Biochemist: The target is flavodoxin from Histomonas meleagridis: MIFLITSLMRISSLEGKKVLVAFYTKTGTTKQVADIIKENIDGDIFQIQTLTPYPDDHDMLIGQVKKELKNENFPEIVSKGDIANYGVIFVGSPCWWSRLSCPVATFLKSSNFSGKIIIPFVTHGGSGIAFTVNDIKKYAPGAKVLGGAAFGDKRWVRQFQRSEVEHWLNGINL

The starting binder is a nanobody: EVQLVESGGGLVQAGGSLRLSCVASGIDLDSEQLAWYRQPPGNERDWVATINDFGTGYADSVKGRFTVSRDNAKNTLYLQMNSLEPEDTATYYCWDINRRIWGQGTLVTVSS

A model of the two together, with the target as the first chain:
């Protein structure tokens, strides 16, 4: 009884929909969350990659990202992927300057997300989820964007636990 | 050395208002990414509000009641807290996100 009810509710939320987990990561933390999501759902995974890598130096990174945000001059990505056949898309991003990372902004602007459900997940070093959901709504007009979740990276008070991601997934209500 | 010092906490009745200050030394707050966090007794630090060059953001639990601002001439970050509730009782911290520097905290107690 309990197992069947739980399975129907979770499967029912995603039933009849093809699911994509699309994400960008600089240091691997957002990938860790994406991999946990993939382990817990039946879906495809797509890693967003910039044509030119961001610098590894922290001060150079935060400076470059600030300029990109101020000028709205977002980086090119290697591939926009193919989102057409997916009804539900998990969109994963590090949170830079309290905003959606610029590569994910490019990804969203590169395709039509109207009528799709977007489930955000964000990794952060102290900003929380911040403005990222509003950014996704801005760059994916016509999509149903859920409230999402934020997971602390190793530079926050403590790095997220796998169980936090799994708990969040079990609570998703489309 | 960069230091952030919070002040303005205290005991206040539910429905009341309080303004917290965070004075910075060793950096200019202009162009920084700054946040307020709070730690309720026996709990983890929760995000409250963020301010940077691109705007402000608020946790759902404080939206419409709290306002974050800064005065660059005084090198001070503020949190205006209105319509306070007992659930707002916490130690409030300012946080420089990019530099990873916490203030010492200021206690806010909201009585019923």
């Amino acid at each position: 009884m309990i197992f069947l009810i739980t399975s129907l509710m979770r499967i029912s939320s995603l039933e009849g929909k093809k699911v994509l987990v699309a994400f960008y990561t600089k240091t691997g933390t957002t990938k860790q969350v994406a991999d946990i999501i993939k382990e817990n759902i039946d879906g495809d995974i797509f890693q967003i990659q910039t044509l030119t890598p961001y610098p590894d130096d922290h001060d150079m990174l935060i400076g470059q990202v600030k300029k990109e945000l101020k000028n709205e001059n977002f980086p090119e990505i290697v591939s926009k992927g193919d989102i057409a056949n997916y009804g539900v898309i998990f969109v994963g991003s590090p949170c830079w300057w309290s905003r959606l990372s610029c590569p994910v902004a490019t990804f969203l602007k590169s395709s039509n997300f109207s009528g799709k459900i977007i489930i955000p997940f964000v990794t952060h070093g102290g900003s929380g989820i911040a403005f990222t959901v509003n950014d996704i709504k801005k760059y994916a007009p016509g999509a149903k964007v859920l409230g999402g979740a934020a997971f602390g990276d190793k530079r926050w008070v403590r790095q997220f636990q796998r169980s936090e991601v799994e708990h969040w997934l079990n609570g998703i209500n489309l | 050395e960069v230091q952030l010092v919070e002040s303005g906490g205290g005991l206040v009745q539910a429905g009341g208002s309080l303004r917290l200050s965070c004075v910075a030394s060793g950096i200019d707050l202009d162009s920084e990414q700054l946040a307020w966090y709070r730690q309720p007794p026996g709990n983890e630090r929760d995000w409250v509000a963020t301010i940077n060059d691109f705007g402000t953001g608020y946790a759902d639990s404080v939206k419409g009641r709290f306002t974050v601002s800064r005065d660059n001439a005084k090198n001070t970050l503020y949190l205006q807290m209105n319509s306070l509730e007992p659930e707002d009782t916490a130690t409030y911290y300012c946080w420089d996100i990019n530099r990873r520097i916490w203030g010492q905290g200021t206690l806010v107690t909201v009585s019923s």

Numbering sequentially along each chain, where do they meet?

Structural biologist: Mainly at the target's loops W97–R99, G125–F131 and W156–R158, beside helical residues from H58 to K70. All structures and binding effects here are computed, not measured.

Biochemist: What does the first round, S31H+R100G, do?

Structural biologist: Predicted binding is essentially unchanged. In CDR1, H31 loses serine's backbone hydrogen bond to target K66. In CDR3, G100 removes a positive charge near target R155, but also the contact with it. Gains and losses may cancel. The starting design remains the current lead.

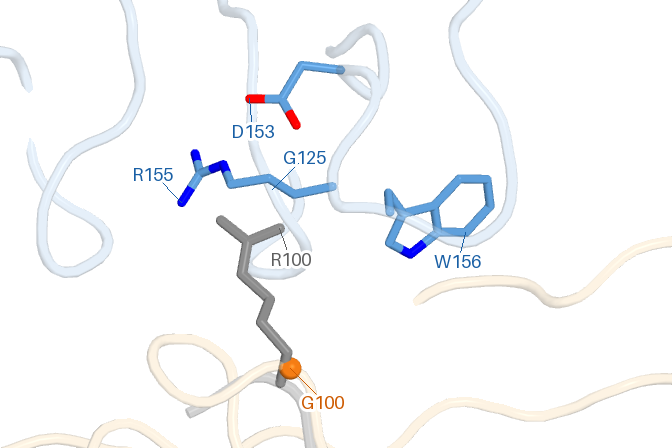
R100G near target G125, D153, R155 and W156, with the old side chain gray, the new orange and target residues blue. Here and below, any dashes link polar atoms that lie close in one sampled model; some don't hold up in repeat predictions, and the text doesn't count them.

Biochemist: And G57M, in CDR2?

Structural biologist: Predicted affinity is about the same, so it is dropped. Methionine reaches target A130 and F131, but binder W47 loses A130 and binder E44 loses its salt bridge to target R158, perhaps offsetting the gain.

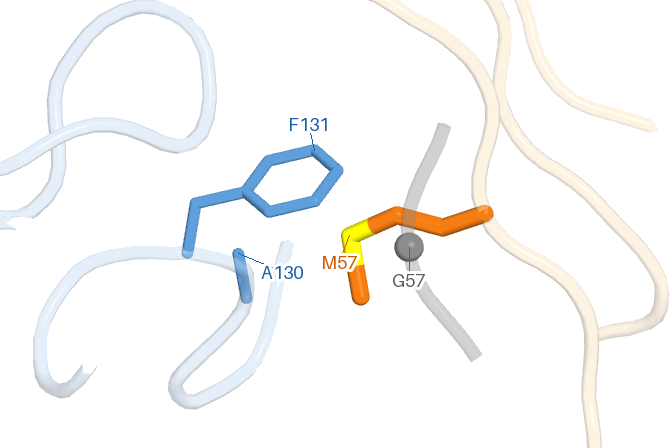
G57M beside target A130 and F131.

Biochemist: What about S31T+W95L?

Structural biologist: It is predicted to improve binding and becomes the current lead. T31 loses the backbone bond to target K66. In CDR3, L95 still rests against target G126, without tryptophan's hydrogen bond there or its contact with target W156. These losses don't explain the gain, and neither change can be credited alone.

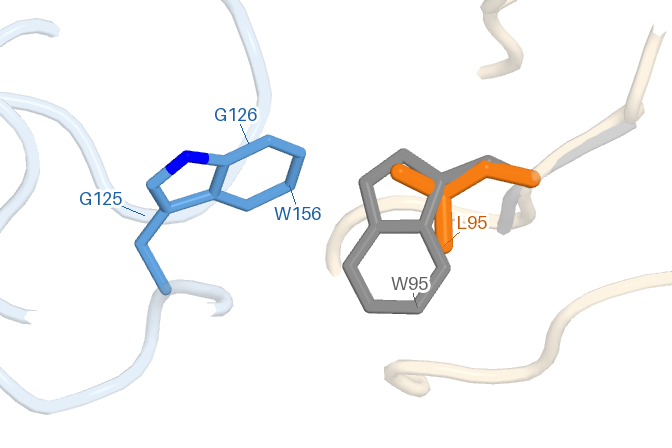
W95L beside target G125, G126 and W156.

Biochemist: How does N52I fare, in CDR2?

Structural biologist: It is inferior to the current lead by the score. Asparagine hydrogen-bonds to the backbone of target W97, which an isoleucine side chain cannot do. That explanation is tentative, since the variant cannot be placed reliably.

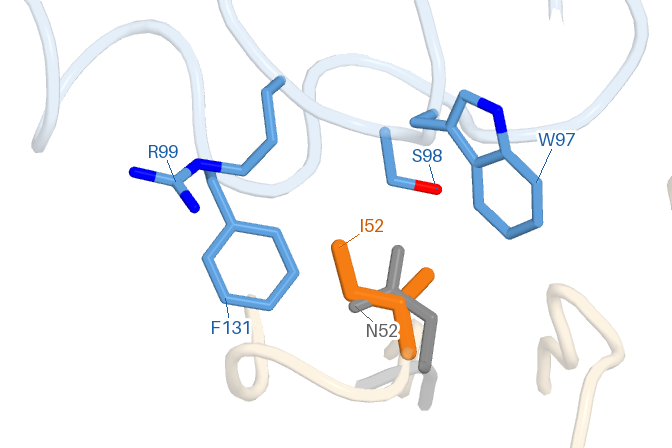
N52I with target W97, S98, R99 and F131.

Biochemist: And T31L+N98L?

Structural biologist: Predicted binding is reduced. L31 only grazes target K66 and W97, as threonine does, and L98 in CDR3 keeps asparagine's contact with target I62. Both replace polar groups with hydrocarbon, but the contacts reveal no cause.

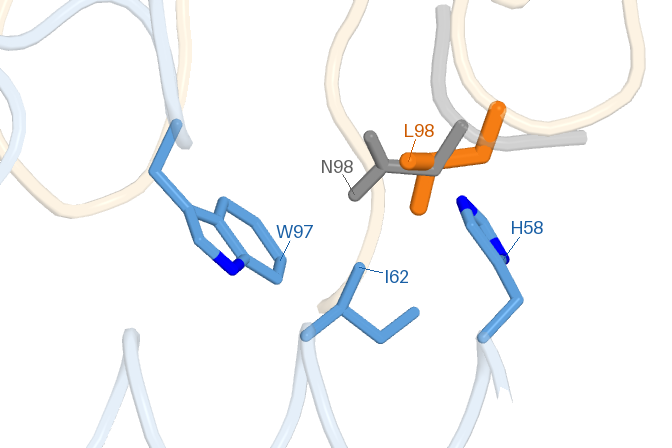
N98L near target H58, I62 and W97.

Biochemist: What does F54Q do in CDR2?

Structural biologist: Predicted binding is about level, so F54 stays. Its ring lies against target K66, L69, K70, W97 and R99. Glutamine instead hydrogen-bonds to R99 and touches target F131, while binder D53 trades its K66 salt bridge for a hydrogen bond to W97. The new polar contacts may compensate here.

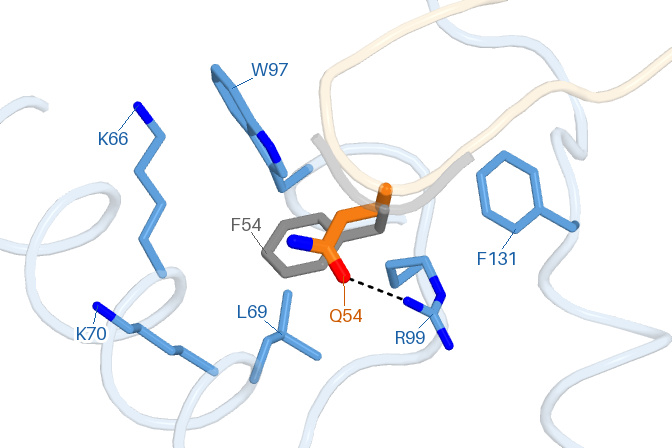
F54Q among target K66, L69, K70, W97, R99 and F131.

Biochemist: And Q33E, in CDR1?

Structural biologist: Predicted affinity hardly moves, and Q33 stays. Similarly shaped glutamate keeps the contact with target W97 and the hydrogen bonds to target S98's backbone and side chain. The charge apparently adds nothing.

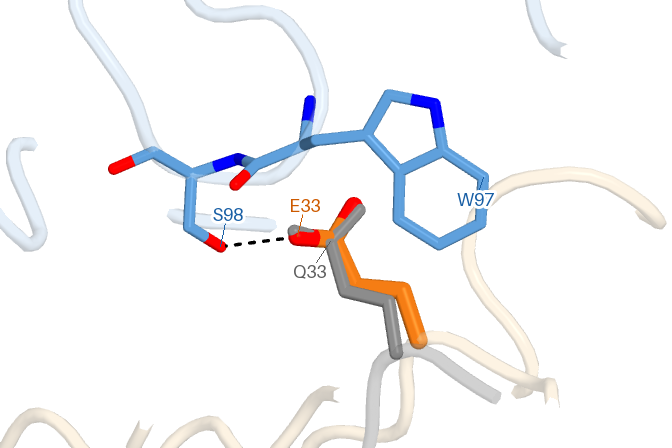
Q33E beside target W97 and S98.

Biochemist: What comes of T50E+I97L?

Structural biologist: It is predicted to impair binding severely. In the current lead, CDR2's T50 skims target S98, S127 and F131, while CDR3's I97 sits against target G126 and S127. Burying a charge or altering the branching could disturb that fit, but the variant's pose is uncertain and neither change is isolated.

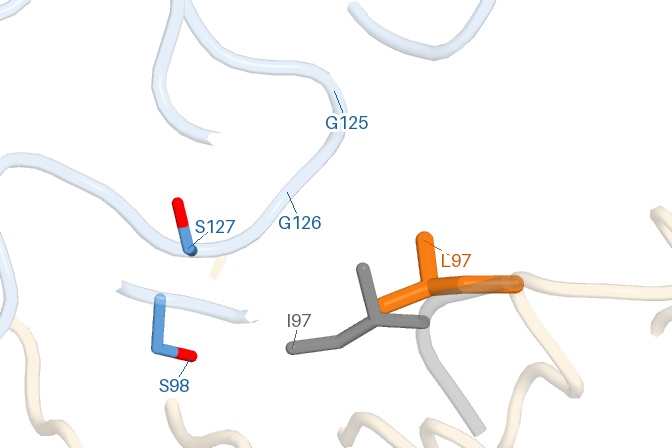
I97L with target S98, G125, G126 and S127.

Biochemist: And T56L, in CDR2?

Structural biologist: It roughly ties by the score and is not kept. Either side chain merely brushes target F131, suggesting a peripheral position, although binder N52 gains contact with target W97.

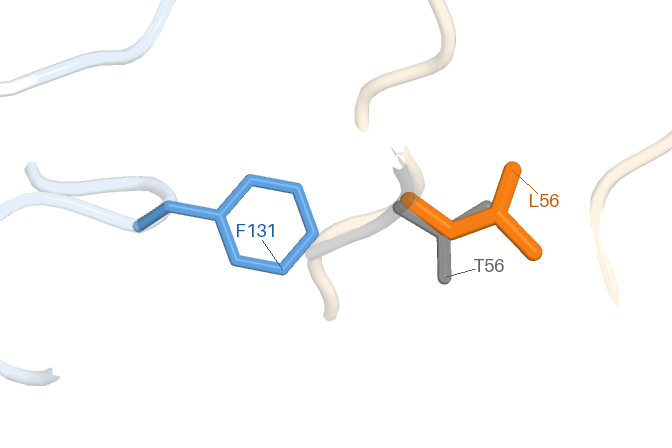
T56L near target F131.

Biochemist: What about N52S?

Structural biologist: It is predicted to boost binding greatly and joins the current lead. Serine keeps the hydrogen bond to target W97's backbone and adds one to target S98. Binder Q33 shifts a bond from S98 to W97's backbone, binder T50 reaches target A130, and binder F54's backbone bonds to target R99. A shorter polar side chain probably lets CDR2 settle more snugly.

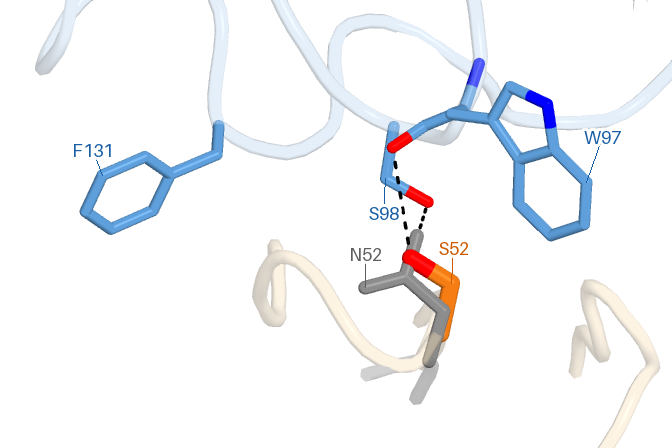
N52S beside target W97, S98 and F131.

Biochemist: How does G57A fare?

Structural biologist: Predicted affinity is lower. Alanine presses against target A130 and F131, but binder S52 loses its hydrogen bonds to target W97 and S98. Since the larger methionine is tolerated alongside N52, the cost may lie in disturbing the S52 arrangement rather than in size alone.

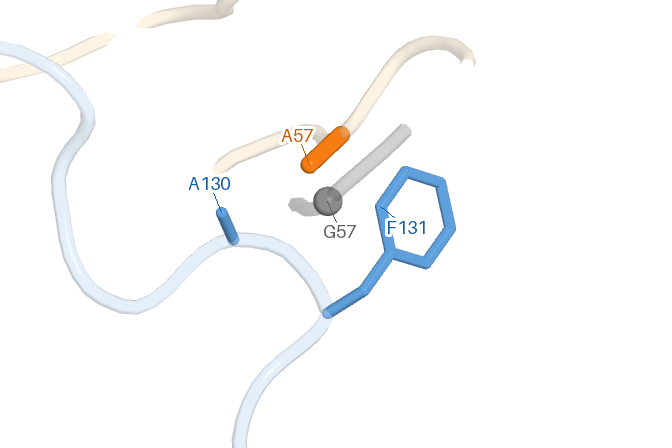
G57A beside target A130 and F131.

Biochemist: And the round with F54Q+I97V?

Structural biologist: Predicted binding is sharply reduced. Q54 hydrogen-bonds to target R99 but gives up the ring's contacts with target K66, L69, K70 and W97. V97 keeps isoleucine's contacts with target G126 and S127. That points toward position 54, though the pair cannot establish it.

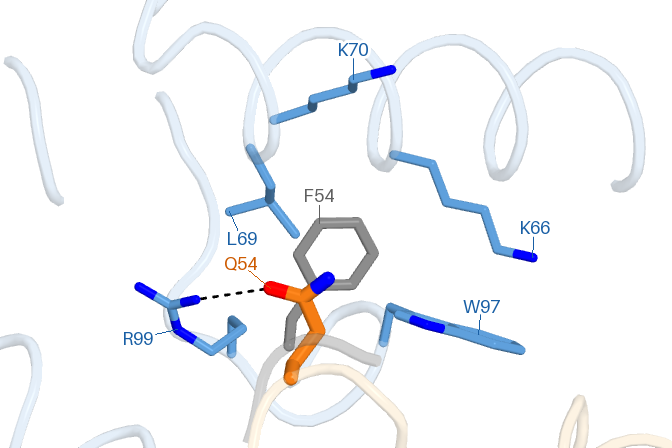
F54Q among target K66, L69, K70, W97 and R99.

Biochemist: What about F54Q alone, on the current lead?

Structural biologist: It is predicted to diminish binding. Glutamine touches target W97 and R99 but leaves helical K66, L69 and K70, and binder S52 loses its bond to W97's backbone. The same change is neutral alongside N52, so the ring's value seems to depend on its neighbors.

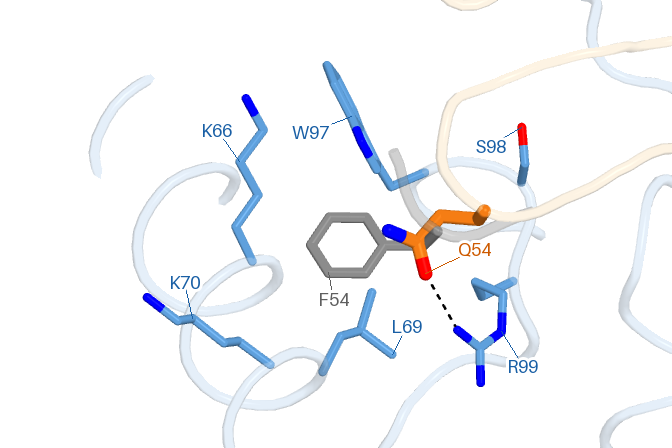
F54Q among target K66, L69, K70, W97, S98 and R99.

Biochemist: And S52N+F54V?

Structural biologist: It is far inferior by the score. N52 keeps the bond to target W97's backbone but loses that to target S98, while V54 only skirts target R99 and F131. Valine is probably too short to replace the ring, but undoing N52S could itself explain much of the loss.

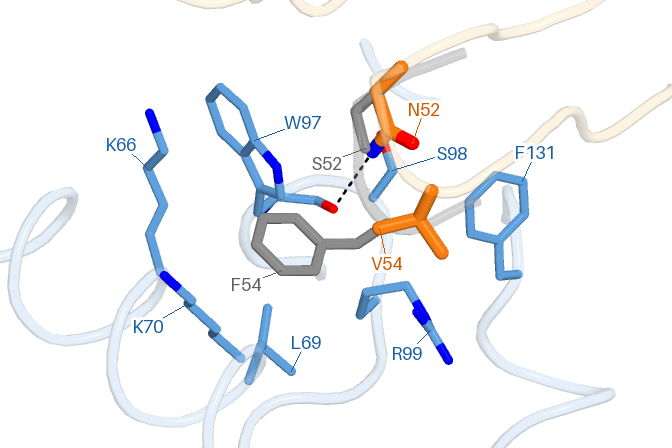
S52N+F54V among target K66, L69, K70, W97, S98, R99 and F131.

Biochemist: What does I97V do alone?

Structural biologist: Predicted affinity is higher, and it joins the current lead. Valine, one carbon smaller, still lies against target G126 and S127. Binder N98 regains its backbone bond to target H58 and contact with target I62, although binder S52 loses its bond to target W97 and binder D53 its salt bridge. CDR3 may seat better, yet no benefit appears alongside Q54.

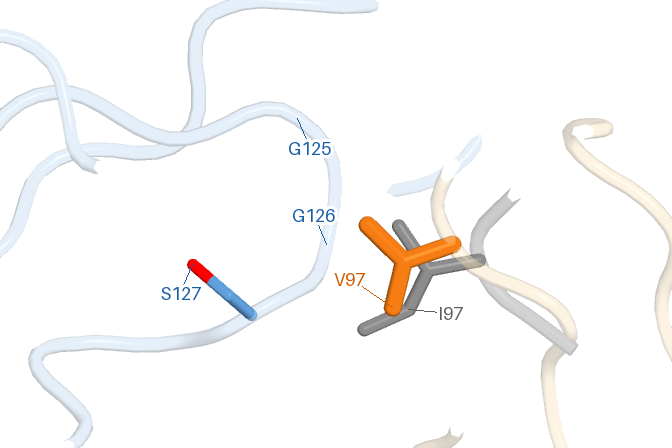
I97V beside target G125, G126 and S127.

Biochemist: Which design is best overall?

Structural biologist: S31T+N52S+W95L+I97V, with a confidently modelled interface and far better predicted binding than the start: EVQLVESGGGLVQAGGSLRLSCVASGIDLDTEQLAWYRQPPGNERDWVATISDFGTGYADSVKGRFTVSRDNAKNTLYLQMNSLEPEDTATYYCLDVNRRIWGQGTLVTVSS

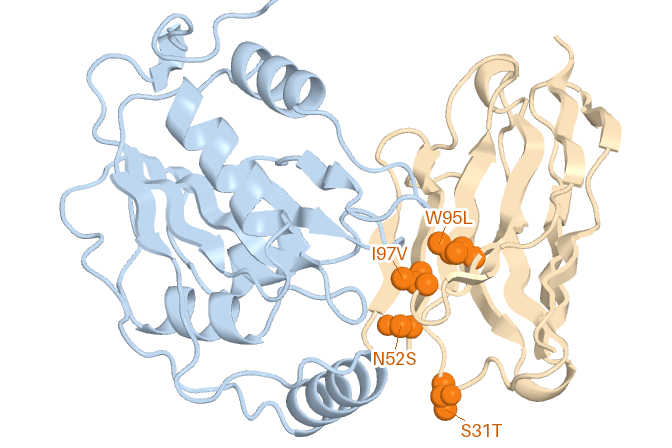
The final complex, with the target pale blue, the binder pale orange and side chains differing from the start as orange spheres.

Biochemist: So what does this target want from a binder?

Structural biologist: The predictions favor hydrogen-bonding partners for target S98: a small serine at binder position 52 and glutamine or glutamate at 33. They favor aromatic F54, spanning the target's helix and W97–R99 loop, and compact hydrophobic residues against target G126, where glycine leaves the backbone exposed: V97, and L95, which is assessed only together with T31.

Binder N98 reaches target H58 and I62. Framework aromatics Y37, W47 and W102 contact and hydrogen-bond to target G126, S127 and W156 respectively, though no round varies them.

The predictions disfavor isoleucine at 52, replacing F54 or G57 once S52 is present, and the pairs T50E+I97L and T31L+N98L.